Design review of a minibinder against a Sphingomonas Mlr4354-like protein

The starting design was an 89-residue helical minibinder against an Mlr4354-like protein from an unclassified Sphingomonas, whose sequence here may be a single domain. All structures and binding effects below were predicted computationally, and none is an experimental finding.

Target sequence: MRRPAILTTMMLAPCLIAASGPQSIGQFGRWGAFRAADGASCYAIAQPSRSGREDGAYLTISSWPARRLVRQIHVRFRGVPADGAVLSIGERRFPLATNSADGWPASPADGRRIARLVREGGTLRITARIGGRRISDTYALAGAPSAIDAADLACLRER

Starting binder sequence: NKQKELRKFRESMLRRFRPFLEALEEAEEEGEDGEDERKAILKKFVSSKEFKQAKKEFEDLLKKNFDPNDPLVKNIRELFDNLEEAAKQ

Modelled complex:
């Protein structure tokens, strides 16, 4: 005589469908600020301003309180870049480490420099070779300092 | 209009808070070695004239018949609440 194993399905918290994604903190020009859906991070995000405004490309600057990480830079390319992806702000150029369609500063020191330059405003440019084409995605930095600050404040209450 | 006023206030508040946020970032870069400094910066800022003035301006702005349930009002209030709660740690 065997009892069926009763998988007590945890009573699903009511499907709060309206809250199934990241929580918006605010919009600052072309920059949005969000708390991640899993609560692990807060971030500022923008899409490219023009040309290469393909779906899927974006730039984030995030904080991860439990990991004690701030101002982490992440680039999502619109495709898989060949070697030599670069982030530029003004005359400053920073090589990106890449994996698939994702990129990051090549070192923590570069990440800190980029984060400081973003607060100075202007334009950030991502250049890469994707599908045999040289791609240049431009991000306006107006609003980025405010979006970053709003995201940082949203995650401020931590352990 | 009232939405535009709230957005202008938020932008102004964040701009005025930026030096504090930059100081906080510098302390965070020191990891656990910077934890005491981080807490001191938070407590000093929440007690500061700058913070108190911004909070008073927000409360005065709300007296102009803003909906307290407006998402933008809630977002701005959350920013003040987060600072005050963080300073209690």
């Amino acid at each position: 005589m065997r009892r069926p194993a009763i998988l007590t399905t945890m009573m699903l918290a009511p499907c709060l469908i309206a809250a199934s994604g990241p929580q918006s903190i605010g919009q600052f020009g072309r920059w949005g600020a969000f708390r991640a859906a899993d609560g692990a991070s807060c971030y500022a995000i923008a899409q490219p301003s023009r040309s290469g405004r393909e779906d899927g490309a974006y730039l984030t600057i995030s904080s991860w309180p439990a990991r004690r990480l701030v101002r982490q830079i992440h680039v999502r390319f619109r495709g898989v870049p060949a070697d030599g992806a670069v982030l530029s702000i003004g005359e400053r150029r920073f090589p990106l480490a890449t994996n698939s369609a994702d990129g990051w500063p090549a070192s923590p020191a570069d990440g800190r420099r980029i984060a400081r330059l973003v607060r100075e405003g202007g334009t950030l440019r991502i250049t890469a070779r994707i599908g045999g084409r040289r791609i240049s995605d431009t991000y306006a930095l107006a609003g980025a300092p405010s979006a970053i600050d709003a995201a940082d404040l949203a995650c401020l209450r931590e352990r | 209009n009232k939405q535009k006023e709230l957005r202008k206030f938020r932008e102004s508040m964040l701009r005025r808070f930026r030096p504090f946020l930059e100081a906080l970032e510098e302390a965070e870069e020191e990891g656990e070695d910077g934890e005491d400094e981080r807490k001191a910066i938070l407590k000093k800022f929440v007690s500061s004239k700058e913070f108190k003035q911004a909070k008073k301006e927000f409360e005065d702005l709300l007296k102009k018949n803003f909906d307290p349930n407006d998402p933008l009002v809630k977002n701005i209030r959350e920013l003040f609440d987060n600072l005050e709660e963080a300073a209690k740690q």

The binder sat mainly on its first and fourth helices. On helix 1, Arg10 and Leu14 lay against target Phe28, Leu21 rested on target Asp149 and Leu153, and Glu25 and Glu29 formed salt bridges with target Arg71 and Arg116. On helix 4, Leu79, Leu83 and Ala86 covered target Leu153 and Leu156, while Glu78 paired with target Arg35. Each variant was made from the baseline, meaning the best design up to that point, and compared with it.

1. Checked in silico, Leu24Phe/Glu32Ala looked like a wash. The larger ring on helix 1 turned a glancing contact with target Leu156 into proper packing, while Ala32 on helix 2 gave up a marginal contact with target Arg68. Binder Arg38 also came near Arg68, a like-charge pairing that may have offset the extra packing. The starting design remained the baseline.

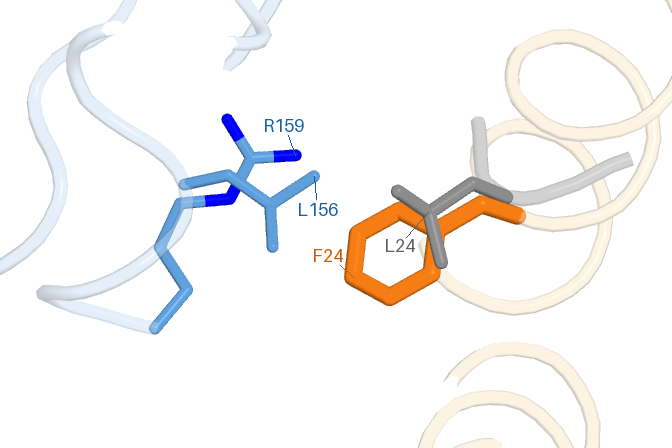
Leu24Phe near target Leu156 and Arg159, with the old side chain in gray, the new one in orange and target residues in blue. Each close-up shows one of several predicted models, with close polar atoms joined by dashes; only those that persist from model to model count as bonds in the text.

2. Computationally, the binder carrying Leu14Glu/Glu85Phe bound far less favorably than the baseline. Leu14 had packed against target Phe28 and Ser146, and Glu85 against target Arg157. The variant could not be placed reliably, so its contacts are unknown. Forcing a carboxylate into a partly hydrophobic site near target Asp149 was a plausible cause, although the helix 4 substitution may have contributed. Both were dropped.

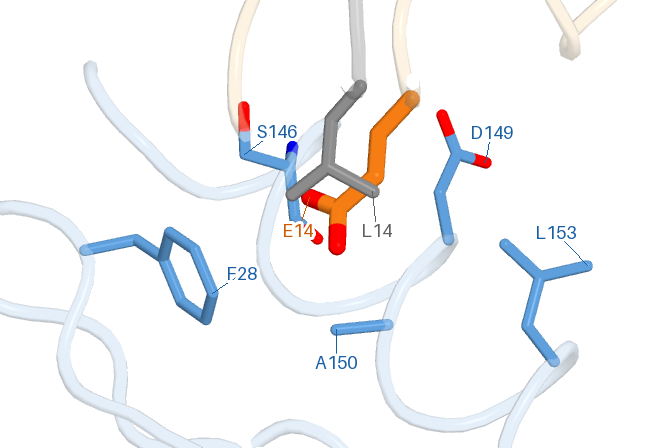
Leu14Glu with target Phe28, Ser146, Asp149, Ala150 and Leu153.

3. The Leu24Met/Glu26Met variant was predicted to bind about as well as the baseline. Methionine only grazed target Leu156, as leucine had, and neither residue at binder position 26 held a steady contact. These helix 1 substitutions offered the target little that was new, and neither was kept.

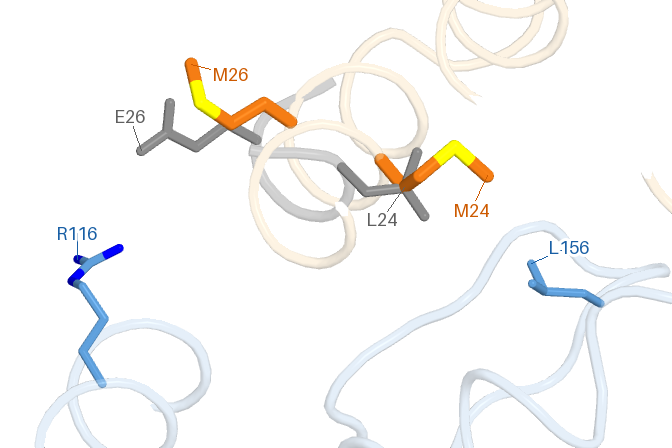
Leu24Met/Glu26Met with target Arg116 and Leu156.

4. In silico, Arg10Tyr/Glu32Pro looked like an upgrade. Tyr10 kept the packing on target Phe28 and added a hydrogen bond to the backbone of target Ile25. Pro32 made no steady contact where glutamate had brushed target Arg68, and binder Glu11 and Leu24 gained packing on target Phe28 and Leu156, respectively. An aromatic ring may suit Phe28 better than a flexible, charged arginine, but the proline could also have mattered by altering helix 2. The pair became the new baseline.

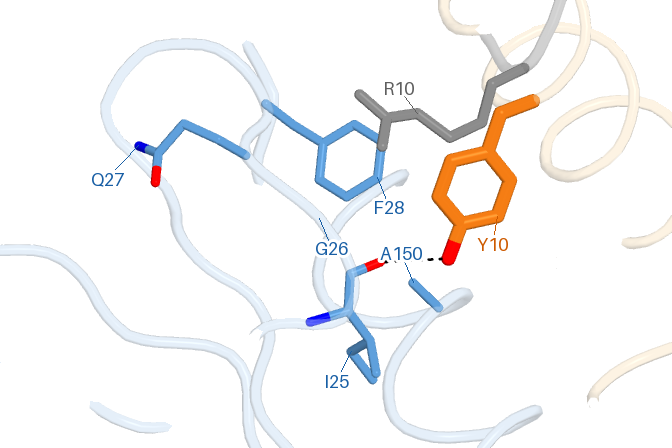
Arg10Tyr beside target Ile25, Gly26, Gln27 and Phe28.

5. With Arg16Glu/Phe66Gly, computed binding was comparable to the baseline. Neither position, one on helix 1 and the other in a loop, engaged the target steadily before or after. Elsewhere, binder Glu25 gained a salt bridge to target Arg119 and binder Glu35 lost one to target Arg68, changes that may have roughly cancelled. The baseline stayed as it was.

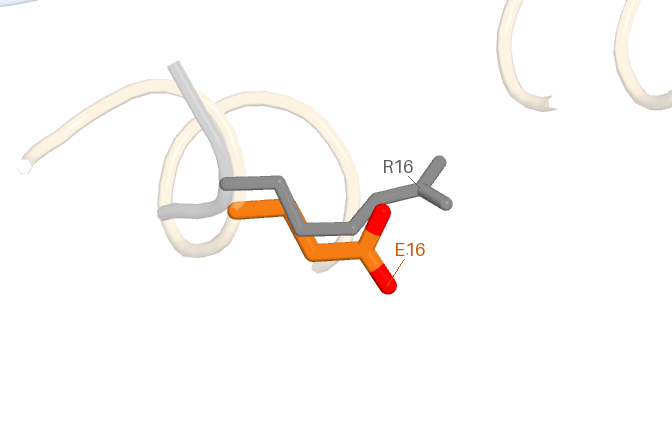
Arg16Glu, with no target residue close enough to be drawn.

6. The Leu14Arg/Gln89Ile variant was predicted to be a far weaker binder than the baseline. Arg14 formed a salt bridge with target Asp149, but it lost leucine's packing on target Phe28 and Ala150 and brought its charge close to target Arg119. Binder Tyr10 also lost its bond to target Ile25. Ile89, at the chain's end, gave up only a faint contact with target Arg157, so position 14 was the likelier cause: a salt bridge apparently could not replace the hydrophobic fit. The variant was discarded.

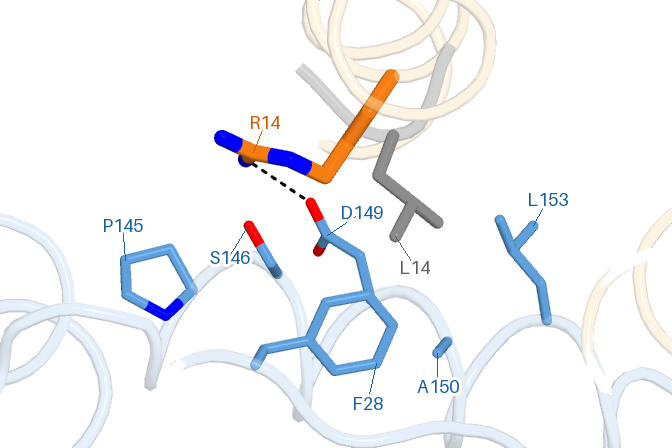
Leu14Arg among target Phe28, Pro145, Ser146, Asp149 and Ala150.

7. Checked in silico, Arg7Gln looked like an improvement. Arg7, early in helix 1, had made no steady contact, whereas glutamine formed a hydrogen bond with the backbone of target Gln27. Binder Asn75 and Asn82 also bonded to the backbones of target Ile25 and Leu153, respectively. As the only substitution, Gln7 could be credited with the gain, probably because its shorter, neutral amide suited the exposed strand backbone. It joined Tyr10 and Pro32 in the baseline.

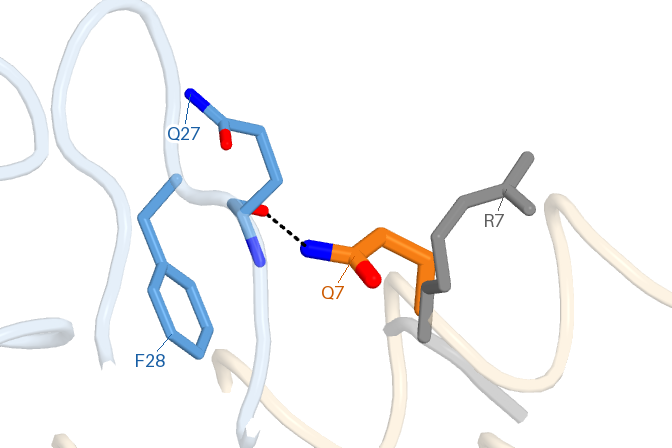
Arg7Gln next to target Gln27 and Phe28.

8. Computationally, the binder carrying Leu14Phe/Glu78Arg bound less favorably than the baseline. Phe14 retained leucine's contacts and also reached target Leu153, but binder Arg18, Leu79 and Leu83 each lost some packing, as though the bulkier ring had disturbed the fit. On helix 4, Arg78 lost the salt bridge to target Arg35 and only skimmed target Gln23. Either crowding or the charge reversal could explain the decline, and neither substitution was retained.

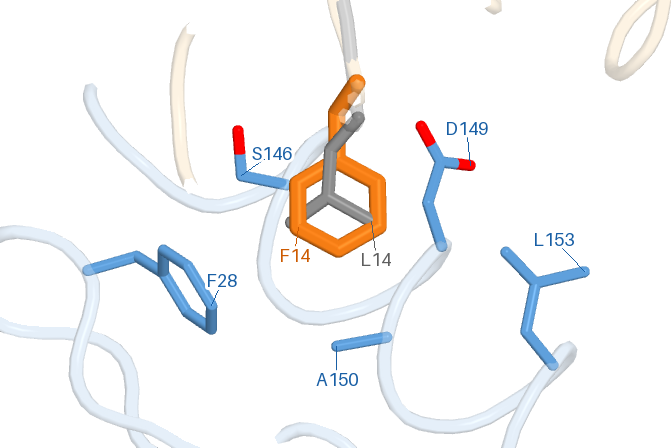
Leu14Phe with target Phe28, Ser146, Asp149, Ala150 and Leu153.

9. The Arg18Ser/Glu29Asp variant was essentially no different from the baseline in predicted binding. Arg18 had packed on target Pro145 and paired with target Asp149, but it also sat near the like-charged target Arg119. Serine traded these interactions for a hydrogen bond to Arg119. The shorter Asp29 lost the salt bridge to target Arg116 and scarcely reached target Arg112. Relief of repulsion may have balanced the losses, and the baseline was unchanged.

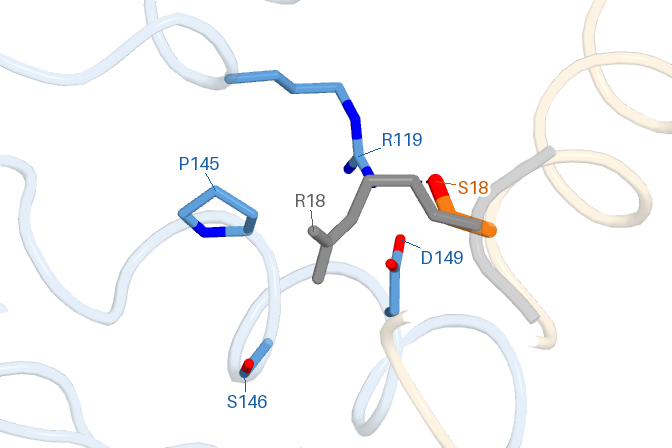
Arg18Ser with target Arg119, Pro145, Ser146 and Asp149.

10. In silico, Glu22Asp/Glu25Ala looked like an upgrade. Glu22 had hardly touched target Arg119, while Glu25 had formed salt bridges with both target Arg71 and Arg119. In the variant, Asp22 took over those salt bridges and Ala25 still packed against Arg71. Binder Arg18 also gained a hydrogen bond to target Ser146. A shorter acid one helical turn earlier may have met the arginines with better geometry, though the two substitutions were not tested apart. Both were carried forward into the baseline.

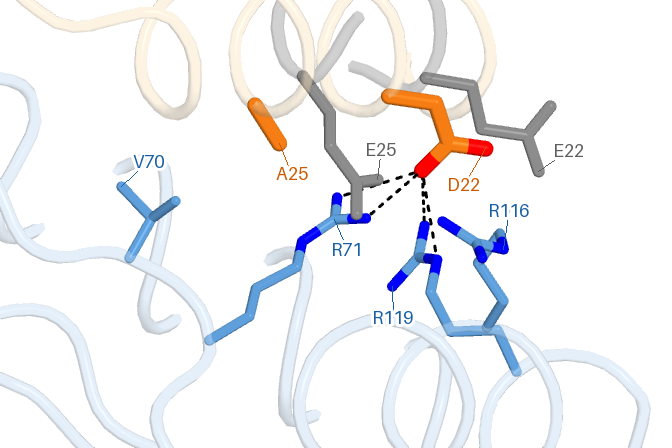
Glu22Asp/Glu25Ala with target Val70, Arg71, Arg116 and Arg119.

11. With Tyr10Phe/Leu62Phe, modelled binding was on a par with the baseline. Phe10 still packed on target Phe28 but, lacking a hydroxyl, lost the hydrogen bond to target Ile25. Position 62, on helix 3, had no steady target contact with either side chain. This suggested that the ring at position 10 mattered more than its hydrogen bond. The baseline kept Tyr10 and Leu62.

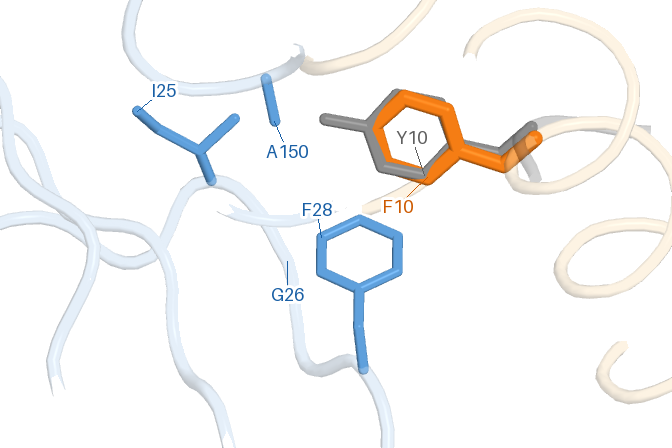
Tyr10Phe beside target Ile25, Gly26, Phe28 and Ala150.

12. The Tyr10Met/Leu14Asn variant was predicted to bind far more weakly than the baseline. Met10 still touched target Phe28 but made no bond to target Ile25. The polar Asn14 packed only on target Asp149, losing target Phe28, Ser146 and Ala150, and binder Arg18 lost its contacts with target Pro145 and Ser146. Weakened hydrophobic packing around Phe28 was the likely reason, though the share of each substitution was unclear. Neither was kept.

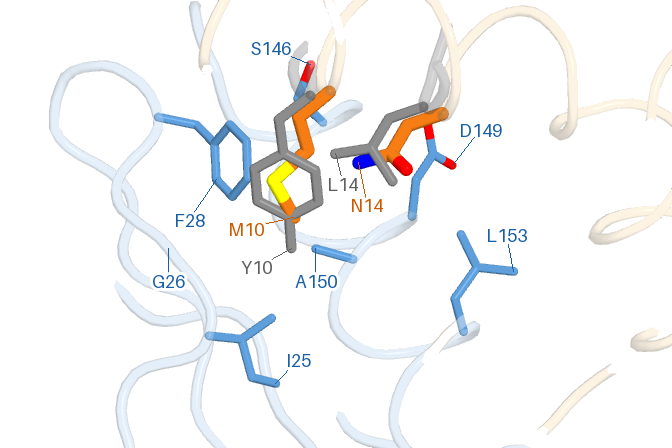
Tyr10Met/Leu14Asn with target Ile25, Phe28, Ser146, Asp149 and Ala150.

13. Checked in silico, Glu26Gln made little difference. Neither the acid nor the amide held a steady target contact, and the rest of the interface was unchanged. The charge at this helix 1 position appeared dispensable despite the target's nearby arginines. The baseline kept Glu26.

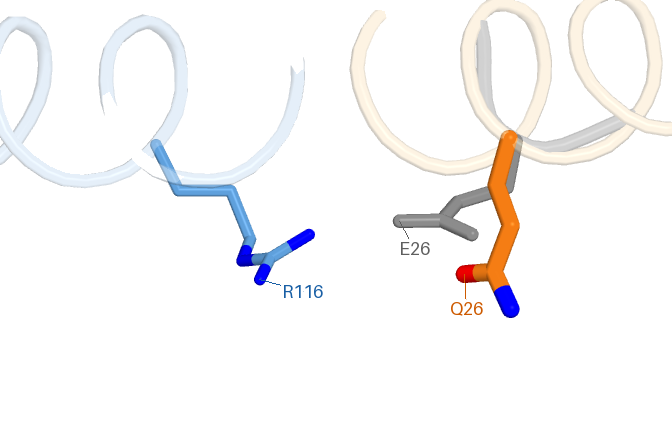
Glu26Gln with target Arg116.

14. Computationally, the binder carrying Leu79Ala bound comparably to the baseline. Leucine on helix 4 had packed on target Leu153 and Ala154, and alanine retained only Leu153. Binder Asn82 gained a backbone hydrogen bond to that leucine, while binder Glu35 and Arg38 lost polar contacts with target Arg157. Position 79 evidently did not need its full bulk, but the substitution offered no advantage and was set aside.

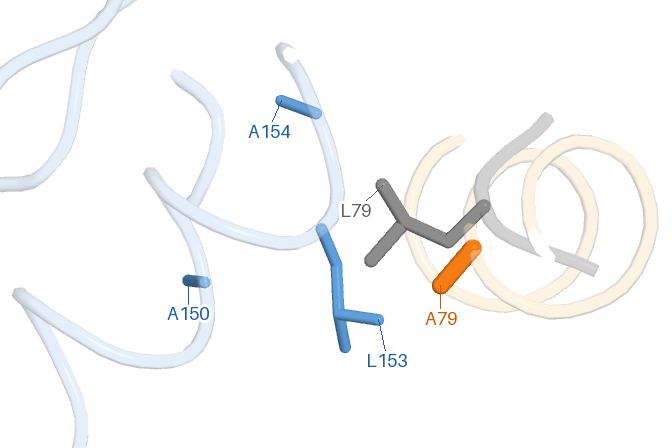
Leu79Ala facing target Ala150, Leu153 and Ala154.

15. The Ala25Gln/Leu79Phe variant was predicted to bind much like the baseline. Gln25 added packing on target Val70 to the contact with target Arg71, and Phe79 reached target Ala150 as well as Leu153 and Ala154. Meanwhile, binder Glu28 lost packing on target Arg68 and binder Ala86 on target Leu156. The larger side chains seemed to redistribute contact without improving the fit, and the baseline stood.

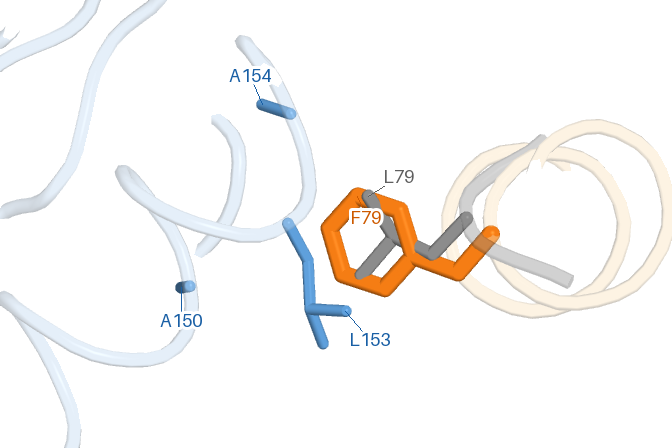
Leu79Phe facing target Ala150, Leu153 and Ala154.

The best design overall was variant 10, which carried Arg7Gln/Arg10Tyr/Glu22Asp/Glu25Ala/Glu32Pro. It was predicted to bind far better than the starting design, with a confidently modelled interface.

Final binder sequence: NKQKELQKFYESMLRRFRPFLDALAEAEEEGPDGEDERKAILKKFVSSKEFKQAKKEFEDLLKKNFDPNDPLVKNIRELFDNLEEAAKQ

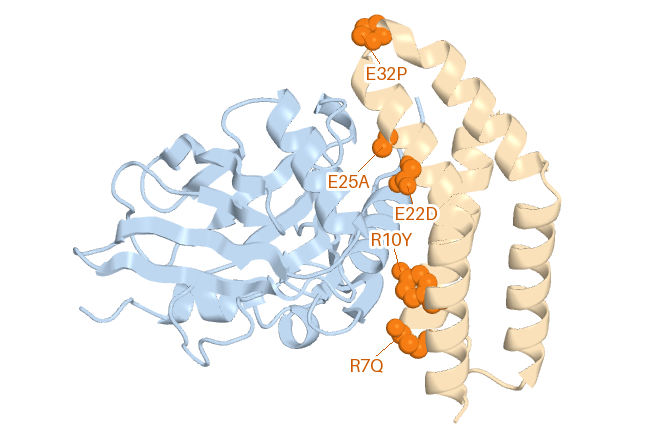
The final complex, with the target in pale blue, the binder in pale orange and the side chains that differ from the start as orange spheres.

Taken together, the predictions favored a hydrophobic anchor on helix 1, with an aromatic ring at binder position 10 against target Phe28 and leucine at position 14 between target Phe28, Ser146, Asp149 and Ala150. Every variant that replaced Leu14 fared worse, and by a large margin when the replacement was charged or polar, although each carried a second substitution. Around this anchor, the predictions favored glutamine at binder position 7 for the backbone of target Gln27, and aspartate at 22, introduced together with alanine at 25, for target Arg71 and Arg119.

Binder Leu21, Leu79 and Leu83 supplied nonpolar cover for target Leu153 and Leu156, with position 79 accepting both smaller and larger side chains. Changes at binder positions 16, 24, 26, 62 and 66 brought no clear predicted benefit. The predictions argued chiefly against charge or polarity at position 14 and, less firmly, against extra bulk there or a charge reversal at binder Glu78.